A phenylalanine, set on a helix near a tyrosine and flanked by charged side chains, marked out the site we will look at. It belonged to our target, a PUA domain-containing protein from Candidatus Bathyarchaeota.

Here is the target sequence: MIMKDLQKIRAVADYQFGKNTGTKMFPDTVRIVFSKNTGKIRHIFLEDQLLATMRPTTGLFVLTIAGAQRLTHEVIPLRLWVKLVDYAEPFVAKGRSAFAKHVIDADENIRPKDEVVILDSENNVLAVGKALLSGTEMKAFTRGIAVRVRRGVTEKS

And here is the starting binder, a nanobody: ELQLVESGGGLVQAGGSLTVSCAASGDTEDIIIMGWSRQAPGKERELVAEITITGRIKYADTVKGRFTISRDNAKNTLYLQMNSLKPEDTAMYYCAALDWDPDDRDIPHWGQGTQVTVSG

The two are predicted to dock like this:
């Protein structure tokens, strides 16, 4: 029963974030919270930290900062990452969206609408959000928003 | 609104030194790059030096080794220490700041300028 739900969230993580992500991201000690209205998986906690929320419309995860930090630390190779020029990092960490002109590297497998993690040069998480450009586009474009940031690491709630 | 106010310009003999300052006030939280440009009579404005909020510095070739840019982030003040000054350094020196624009525009804010005149 609980094993079936754990297998499901691990399978979704493998699909979304890459092979073998689920077991590393979601150990068997996670706590799964269900929607009272639909009975579907809603929130995934580890040690009282919310890691991820499953969107009902897509069945895919959005990450908290804590979830992104775990993903970045535990998963090799990491997928769906974006790296910025150093002077843009403090602004994105505060929750500003990332412009394509500031992207110095990105996972080429990013597609528009993917959940992505923005990293500094030492692979610390700066922000999480939604890609508006593909990985190749955000590296190539000199204008426009590459990632719509949902949450920055230094952002106040 | 961001405001930039230069000071410290003046008359100096060739070979001398001078420090110009730029105080930033108002909406300073979003500044990503500050710099100095100069315009001599009959010439176009040229970049002299710039510094990013992370401390990365660029200089024009004509001033390398003689000029030093620095920034006091706590005071939002930009400095340009100018040593070994030459008559060709005579110009109006302008402070500029580029801020984070939500519309992705690269339009700097300019100060009024401070005159540096090198004689001899």

Numbering is sequential along each chain and follows no antibody scheme. Every structure was modelled, and every effect on binding was computed from those models rather than measured.

At the start, the binder's CDR1 loop met that phenylalanine, Phe91, and the target's Arg96. CDR2 lay against the target's Asp86, Tyr87 and Phe91, while CDR3 reached from the helix across to Phe99, Lys101 and His102. Each design was made from, and compared with, the best one so far, which I'll call the template.

## Design 1: W100F

With W100F in CDR3, the binder was predicted to be far looser than the template. Its Trp100 had nestled among the target's Ala88, Phe91, Arg96, Phe99 and His102. With phenylalanine, no reliable binding arrangement emerged, perhaps because the smaller ring could not span that space.

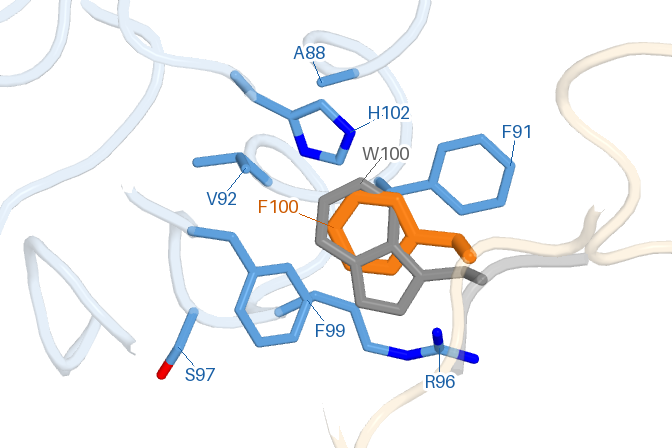
W100F is shown near the target's Phe91, Phe99 and His102, with the old side chain gray, the new one orange and target residues blue. Dashes in these pictures mark polar contacts in a single prediction; a bond that most other predictions lack is treated as absent in the text.

## Design 2: R105I

The predicted outcome of R105I, also in CDR3, was a large loss of binding. The binder's Arg105 had made no consistent contact with the target, yet the isoleucine variant could not be placed with confidence. The contacts did not explain this result.

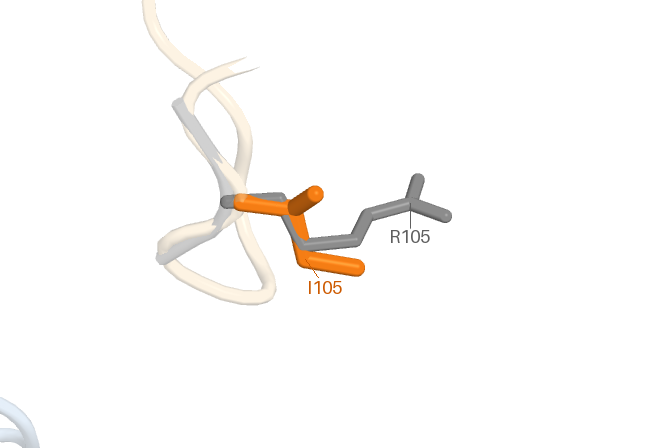
R105I is shown with no target residue close enough to draw.

## Design 3: D30Y

Computed binding strength for D30Y, in CDR1, seemed far lower than for the template. The binder's Asp30 had formed a salt bridge with the target's Arg96. Tyrosine removed the charge and added a bulky ring, which may have fitted poorly, although the modelled complex was too uncertain to tell.

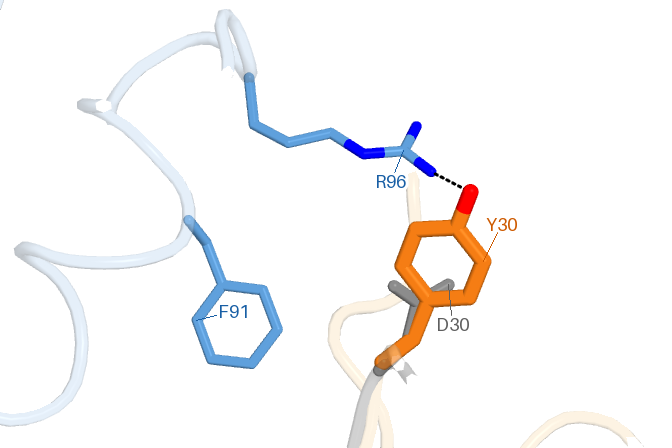
D30Y appears beside the target's Phe91 and Arg96.

## Design 4: I32M and R56K

Together, I32M and R56K were predicted to leave the nanobody better able to bind. In CDR1, Ile32 had touched the target's Phe91, whereas the longer, more flexible methionine reached Tyr87 as well. The binder's Ile33 also gained contact with Tyr87, while its Thr54 lost it.

In CDR2, Lys56 stayed against the target's Asp86 without the salt bridge that arginine had made. Broader aromatic packing may have outweighed that loss, but neither edit was tested alone. Both went into the template.

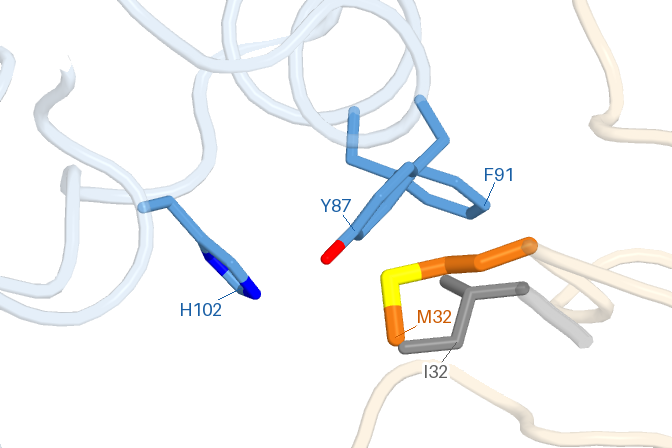
I32M is shown with the target's Tyr87, Phe91 and His102.

## Design 5: T52V

Versus the new template, T52V bound far worse in the model. Valine resembles threonine in shape, and this CDR2 residue still rested on the target's Tyr87. Elsewhere, the binder's Trp100 lost touch with Ala88 and His102, while its Asp104 gained a backbone hydrogen bond to Arg143. Removing the hydroxyl may have shifted how the whole binder sat.

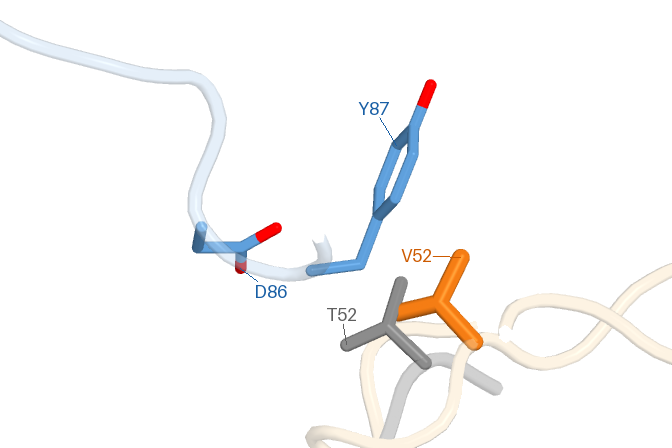
T52V appears beside the target's Asp86 and Tyr87.

## Design 6: P102I

Next, P102I weakened predicted affinity for the target. At this CDR3 position, proline and isoleucine alike only grazed the target's Phe99, so the contacts offered no explanation. Proline restricts the backbone, and it may have helped hold the loop in shape.

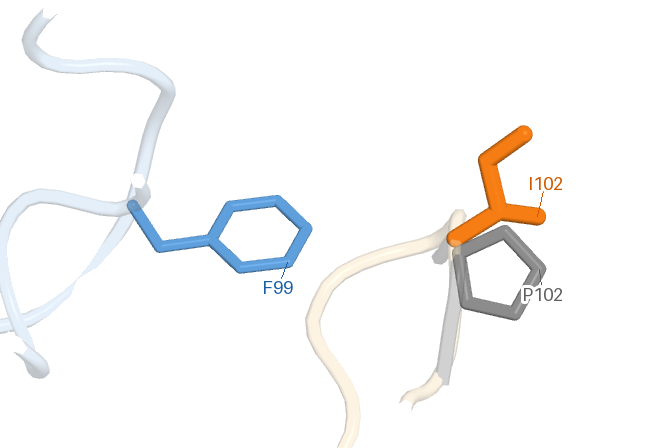
P102I is shown near the target's Phe99.

## Design 7: R105K

With R105K, predicted binding was about on par with the template. Lysine, like arginine, merely brushed the target's Lys101. Set beside the isoleucine result, this suggested that a flexible, positively charged side chain suited the position. The template kept Arg105.

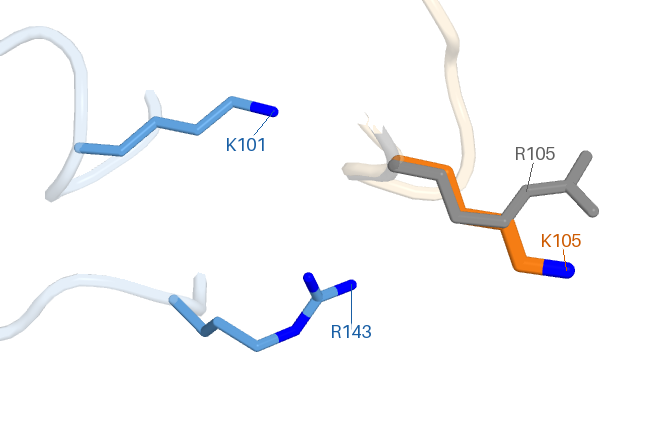
R105K appears with the target's Lys101 and Arg143.

## Design 8: W100L

The computed outcome of W100L was a large loss of binding. The binder's Trp100 had again lain among the target's Phe91, Phe99 and their neighbours, and with leucine the binder found no convincing position. Hydrophobic character alone apparently could not replace a broad, flat ring system.

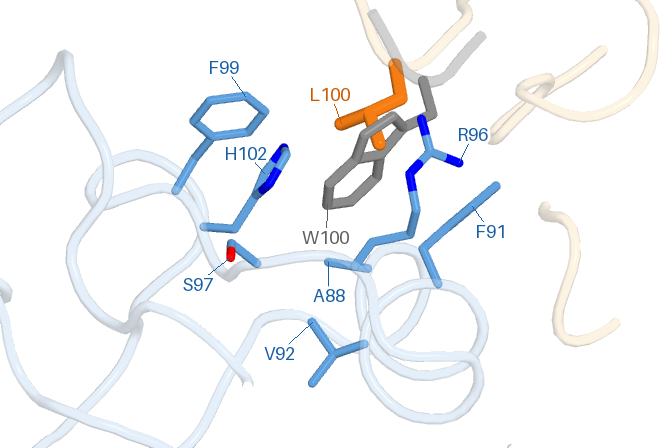
W100L is shown among the target's Phe91, Arg96, Phe99 and His102.

## Design 9: I53V

Predicted binding strength for I53V, in CDR2, was higher than for the template. The binder's Ile53 had leaned on the target's Tyr87, and valine kept that contact while adding Pro90. Being one carbon smaller may have let it settle more snugly against the helix. Val53 was carried forward.

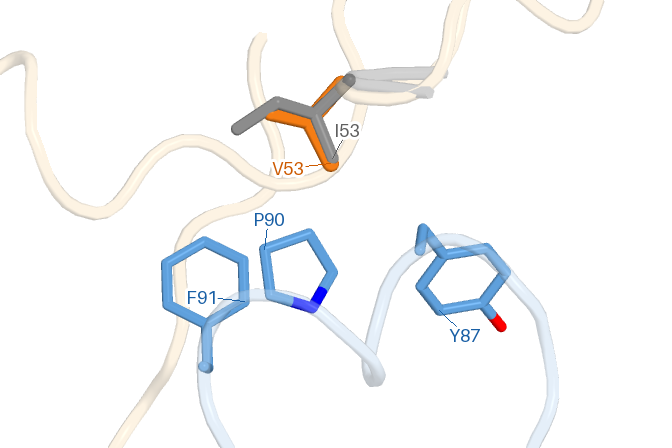
I53V appears beside the target's Tyr87, Pro90 and Phe91.

## Design 10: D104M

The D104M edit was predicted to leave the nanobody less able to bind. In CDR3, Asp104 had made a salt bridge to the target's Lys101 and a hydrogen bond to the backbone of Gly144. Methionine kept contact with Phe99, touched Gly144 and made a backbone hydrogen bond to Lys101. These apparently did not make up for the missing carboxylate.

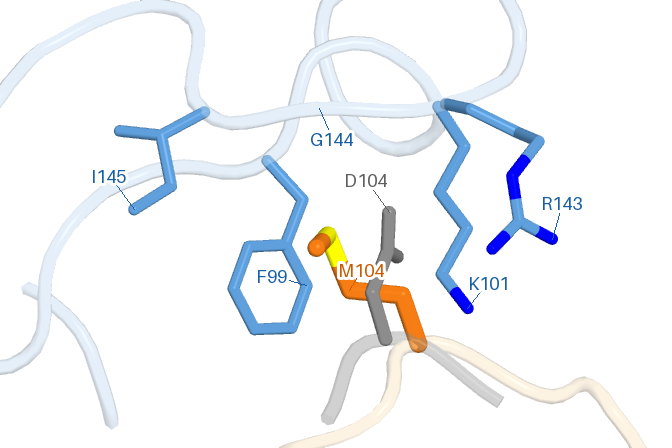
D104M is shown with the target's Phe99, Lys101 and Gly144.

## Design 11: W100F

Versus the current template, W100F bound worse in the model. This time the complex could be interpreted: phenylalanine kept the target's Phe91, Arg96, Phe99 and His102 but no longer reached Ala88, as might be expected of a smaller ring. The binder's Met32 picked up His102, while its Thr52 lost a hydrogen bond to Asp86 that the template had by then acquired.

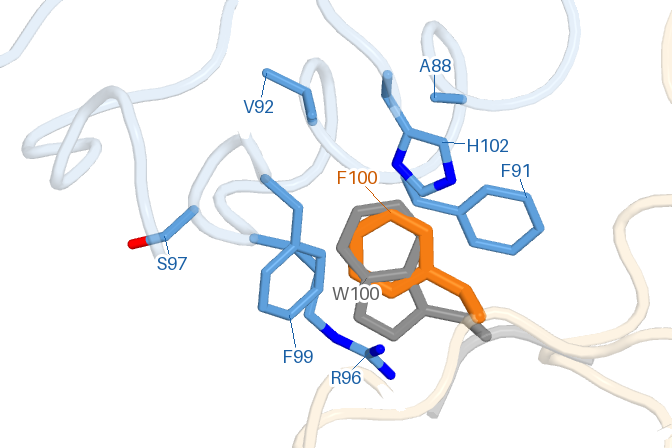
W100F appears among the target's Ala88, Phe91, Phe99 and His102.

## Design 12: R105W

As for R105W, it sharply weakened predicted affinity. Arginine had skimmed the target's Lys101, and tryptophan only skimmed Lys101 and Arg143. Meanwhile the binder's Trp100 lost Ala88 and His102, and its Met32 gained His102. The edit may have acted indirectly, by disturbing how CDR3 lay.

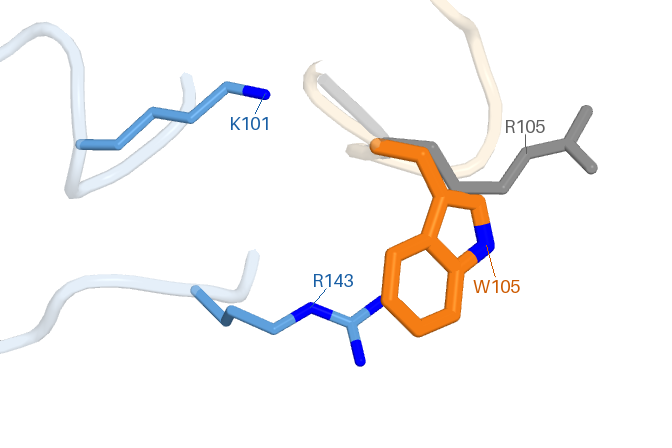
R105W is shown near the target's Lys101 and Arg143.

## Design 13: K56H

With K56H, the binder was predicted to be looser than the template. Histidine kept lysine's contact with the target's Asp86 and even added a hydrogen bond. However, the binder's Thr52 lost its own bond to Asp86, and Trp100 ceded the target's Ala88 and His102 to Met32. The local gain seemed to carry a greater cost elsewhere.

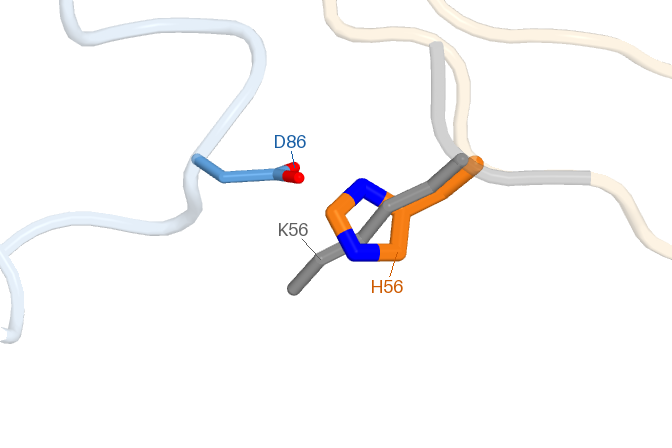
K56H appears beside the target's Asp86.

## Design 14: I31G and T52V

The predicted outcome of I31G with T52V was a large loss of binding. The binder's Ile31 had scarcely met the target's Phe91, while its Thr52 had bonded to Asp86 and rested on Tyr87. The variant gave no trustworthy complex. T52V had already fared badly alone, so any effect of the glycine in CDR1 remained unknown.

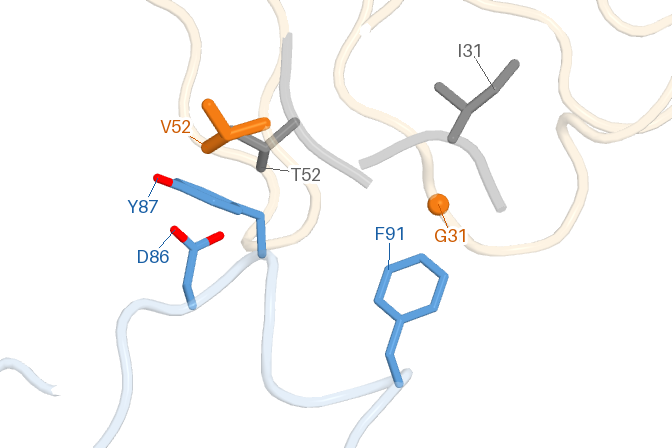
T52V and I31G are laid onto the earlier design's pose, near the target's Asp86, Tyr87 and Phe91.

## Design 15: T52D

Computed binding strength for T52D seemed far lower than for the template. Aspartate still touched the target's Tyr87, but it put a negative charge beside Asp86, where threonine had offered a hydrogen bond. Repulsion probably rearranged the CDR2 contacts. The binder's Val53 and Thr54 left Pro90 for Phe91 and Tyr87 respectively, and Thr54 lost its bond to Asp86, although Lys56 gained a salt bridge there.

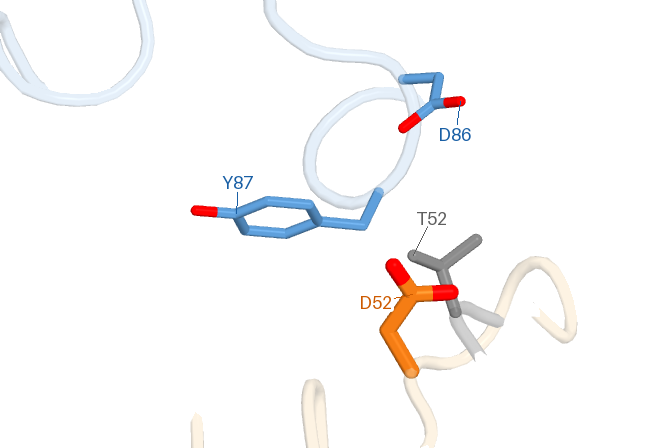
T52D is shown with the target's Asp86 and Tyr87.

## Design 16: T54N and R105I

Together, T54N and R105I were predicted to leave the nanobody less able to bind. The binder's Asn54 stayed against the target's Pro90, but its hydrogen bond now went to the backbone of Asp86. Ile105, like arginine, hardly reached the target's Lys101. R105I had done poorly on an earlier template, so the decline could not be pinned on asparagine.

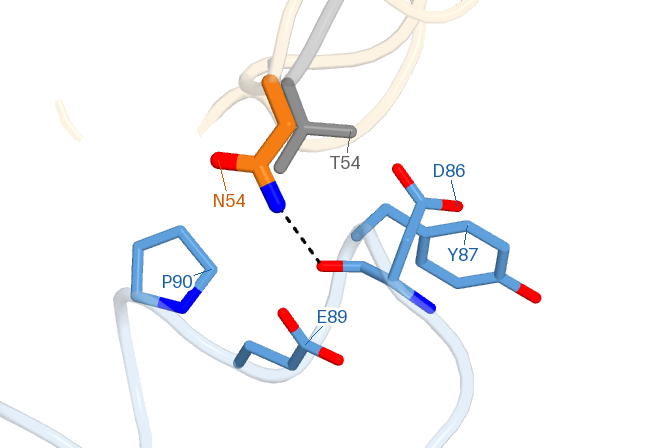
T54N appears near the target's Asp86, Tyr87 and Pro90.

## Design 17: D30N

Versus the template, D30N bound better in the model. The binder's salt bridge to the target's Arg96 became a hydrogen bond, which did not by itself explain the gain. Unlike tyrosine, asparagine preserves aspartate's size, and a neutral amide may have been less costly to draw out of water. Asn30 joined the template.

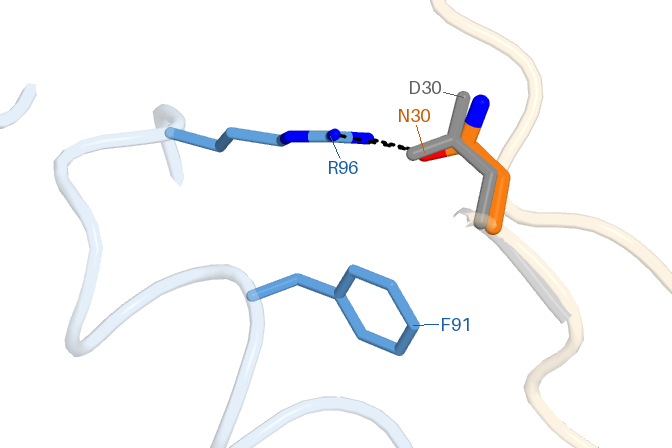
D30N is shown beside the target's Phe91 and Arg96.

## Design 18: W100E and D104Y

The pairing of W100E with D104Y greatly weakened predicted affinity, and no dependable complex emerged. It removed both the binder's ring system beside the target's Phe91 and Phe99 and a carboxylate paired with Lys101. Earlier single edits at both positions suggested that either change could have contributed.

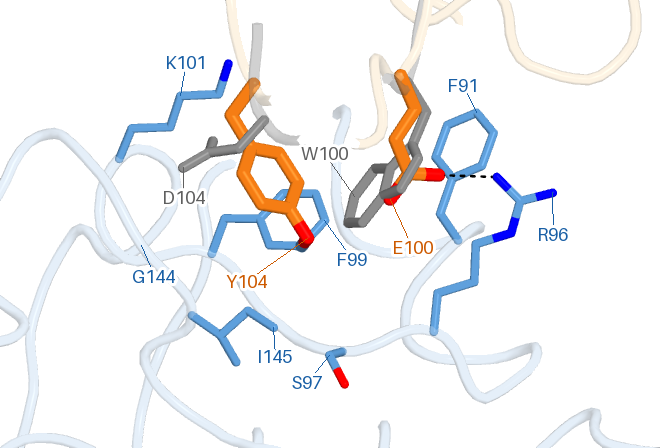
W100E and D104Y appear with the target's Phe91, Arg96, Phe99, Lys101 and Gly144.

## What the predictions favored

The best design overall was design 17, which carried D30N, I32M, I53V and R56K. It was predicted to bind far better than the start, with a confidently modelled interface.

Here is its sequence: ELQLVESGGGLVQAGGSLTVSCAASGDTENIMIMGWSRQAPGKERELVAEITVTGKIKYADTVKGRFTISRDNAKNTLYLQMNSLKPEDTAMYYCAALDWDPDDRDIPHWGQGTQVTVSG

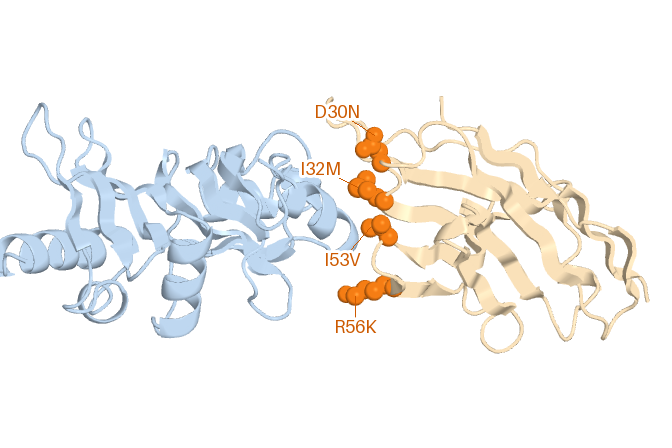
The whole final complex is shown with the target pale blue, the binder pale orange and the side chains that differ from the start as orange spheres.

So what did this target want from a binder? In CDR3, the predictions favored a large aromatic residue, Trp100, against the target's Ala88, Phe91, Val92, Arg96, Phe99 and His102. They also favored the acidic Asp104, which joined the untested Asp106 in pairing with the target's Lys101.

In CDR2, they favored the small, neutral hydroxyl of Thr52, bonding alongside Thr54 to the target's Asp86, and a compact Val53 against Tyr87 and Pro90. In CDR1, they preferred a small amide, Asn30, facing the target's Arg96. The flexible Met32, lying across Tyr87 and Phe91, was favored jointly with Lys56 beside Asp86.

On the binder, the predictions argued against shrinking Trp100, making position 52 acidic or nonpolar, and placing tyrosine at 30 or histidine at 56. They also favored keeping Pro102 and a flexible positive residue at 105, even though both made only glancing contact with the target.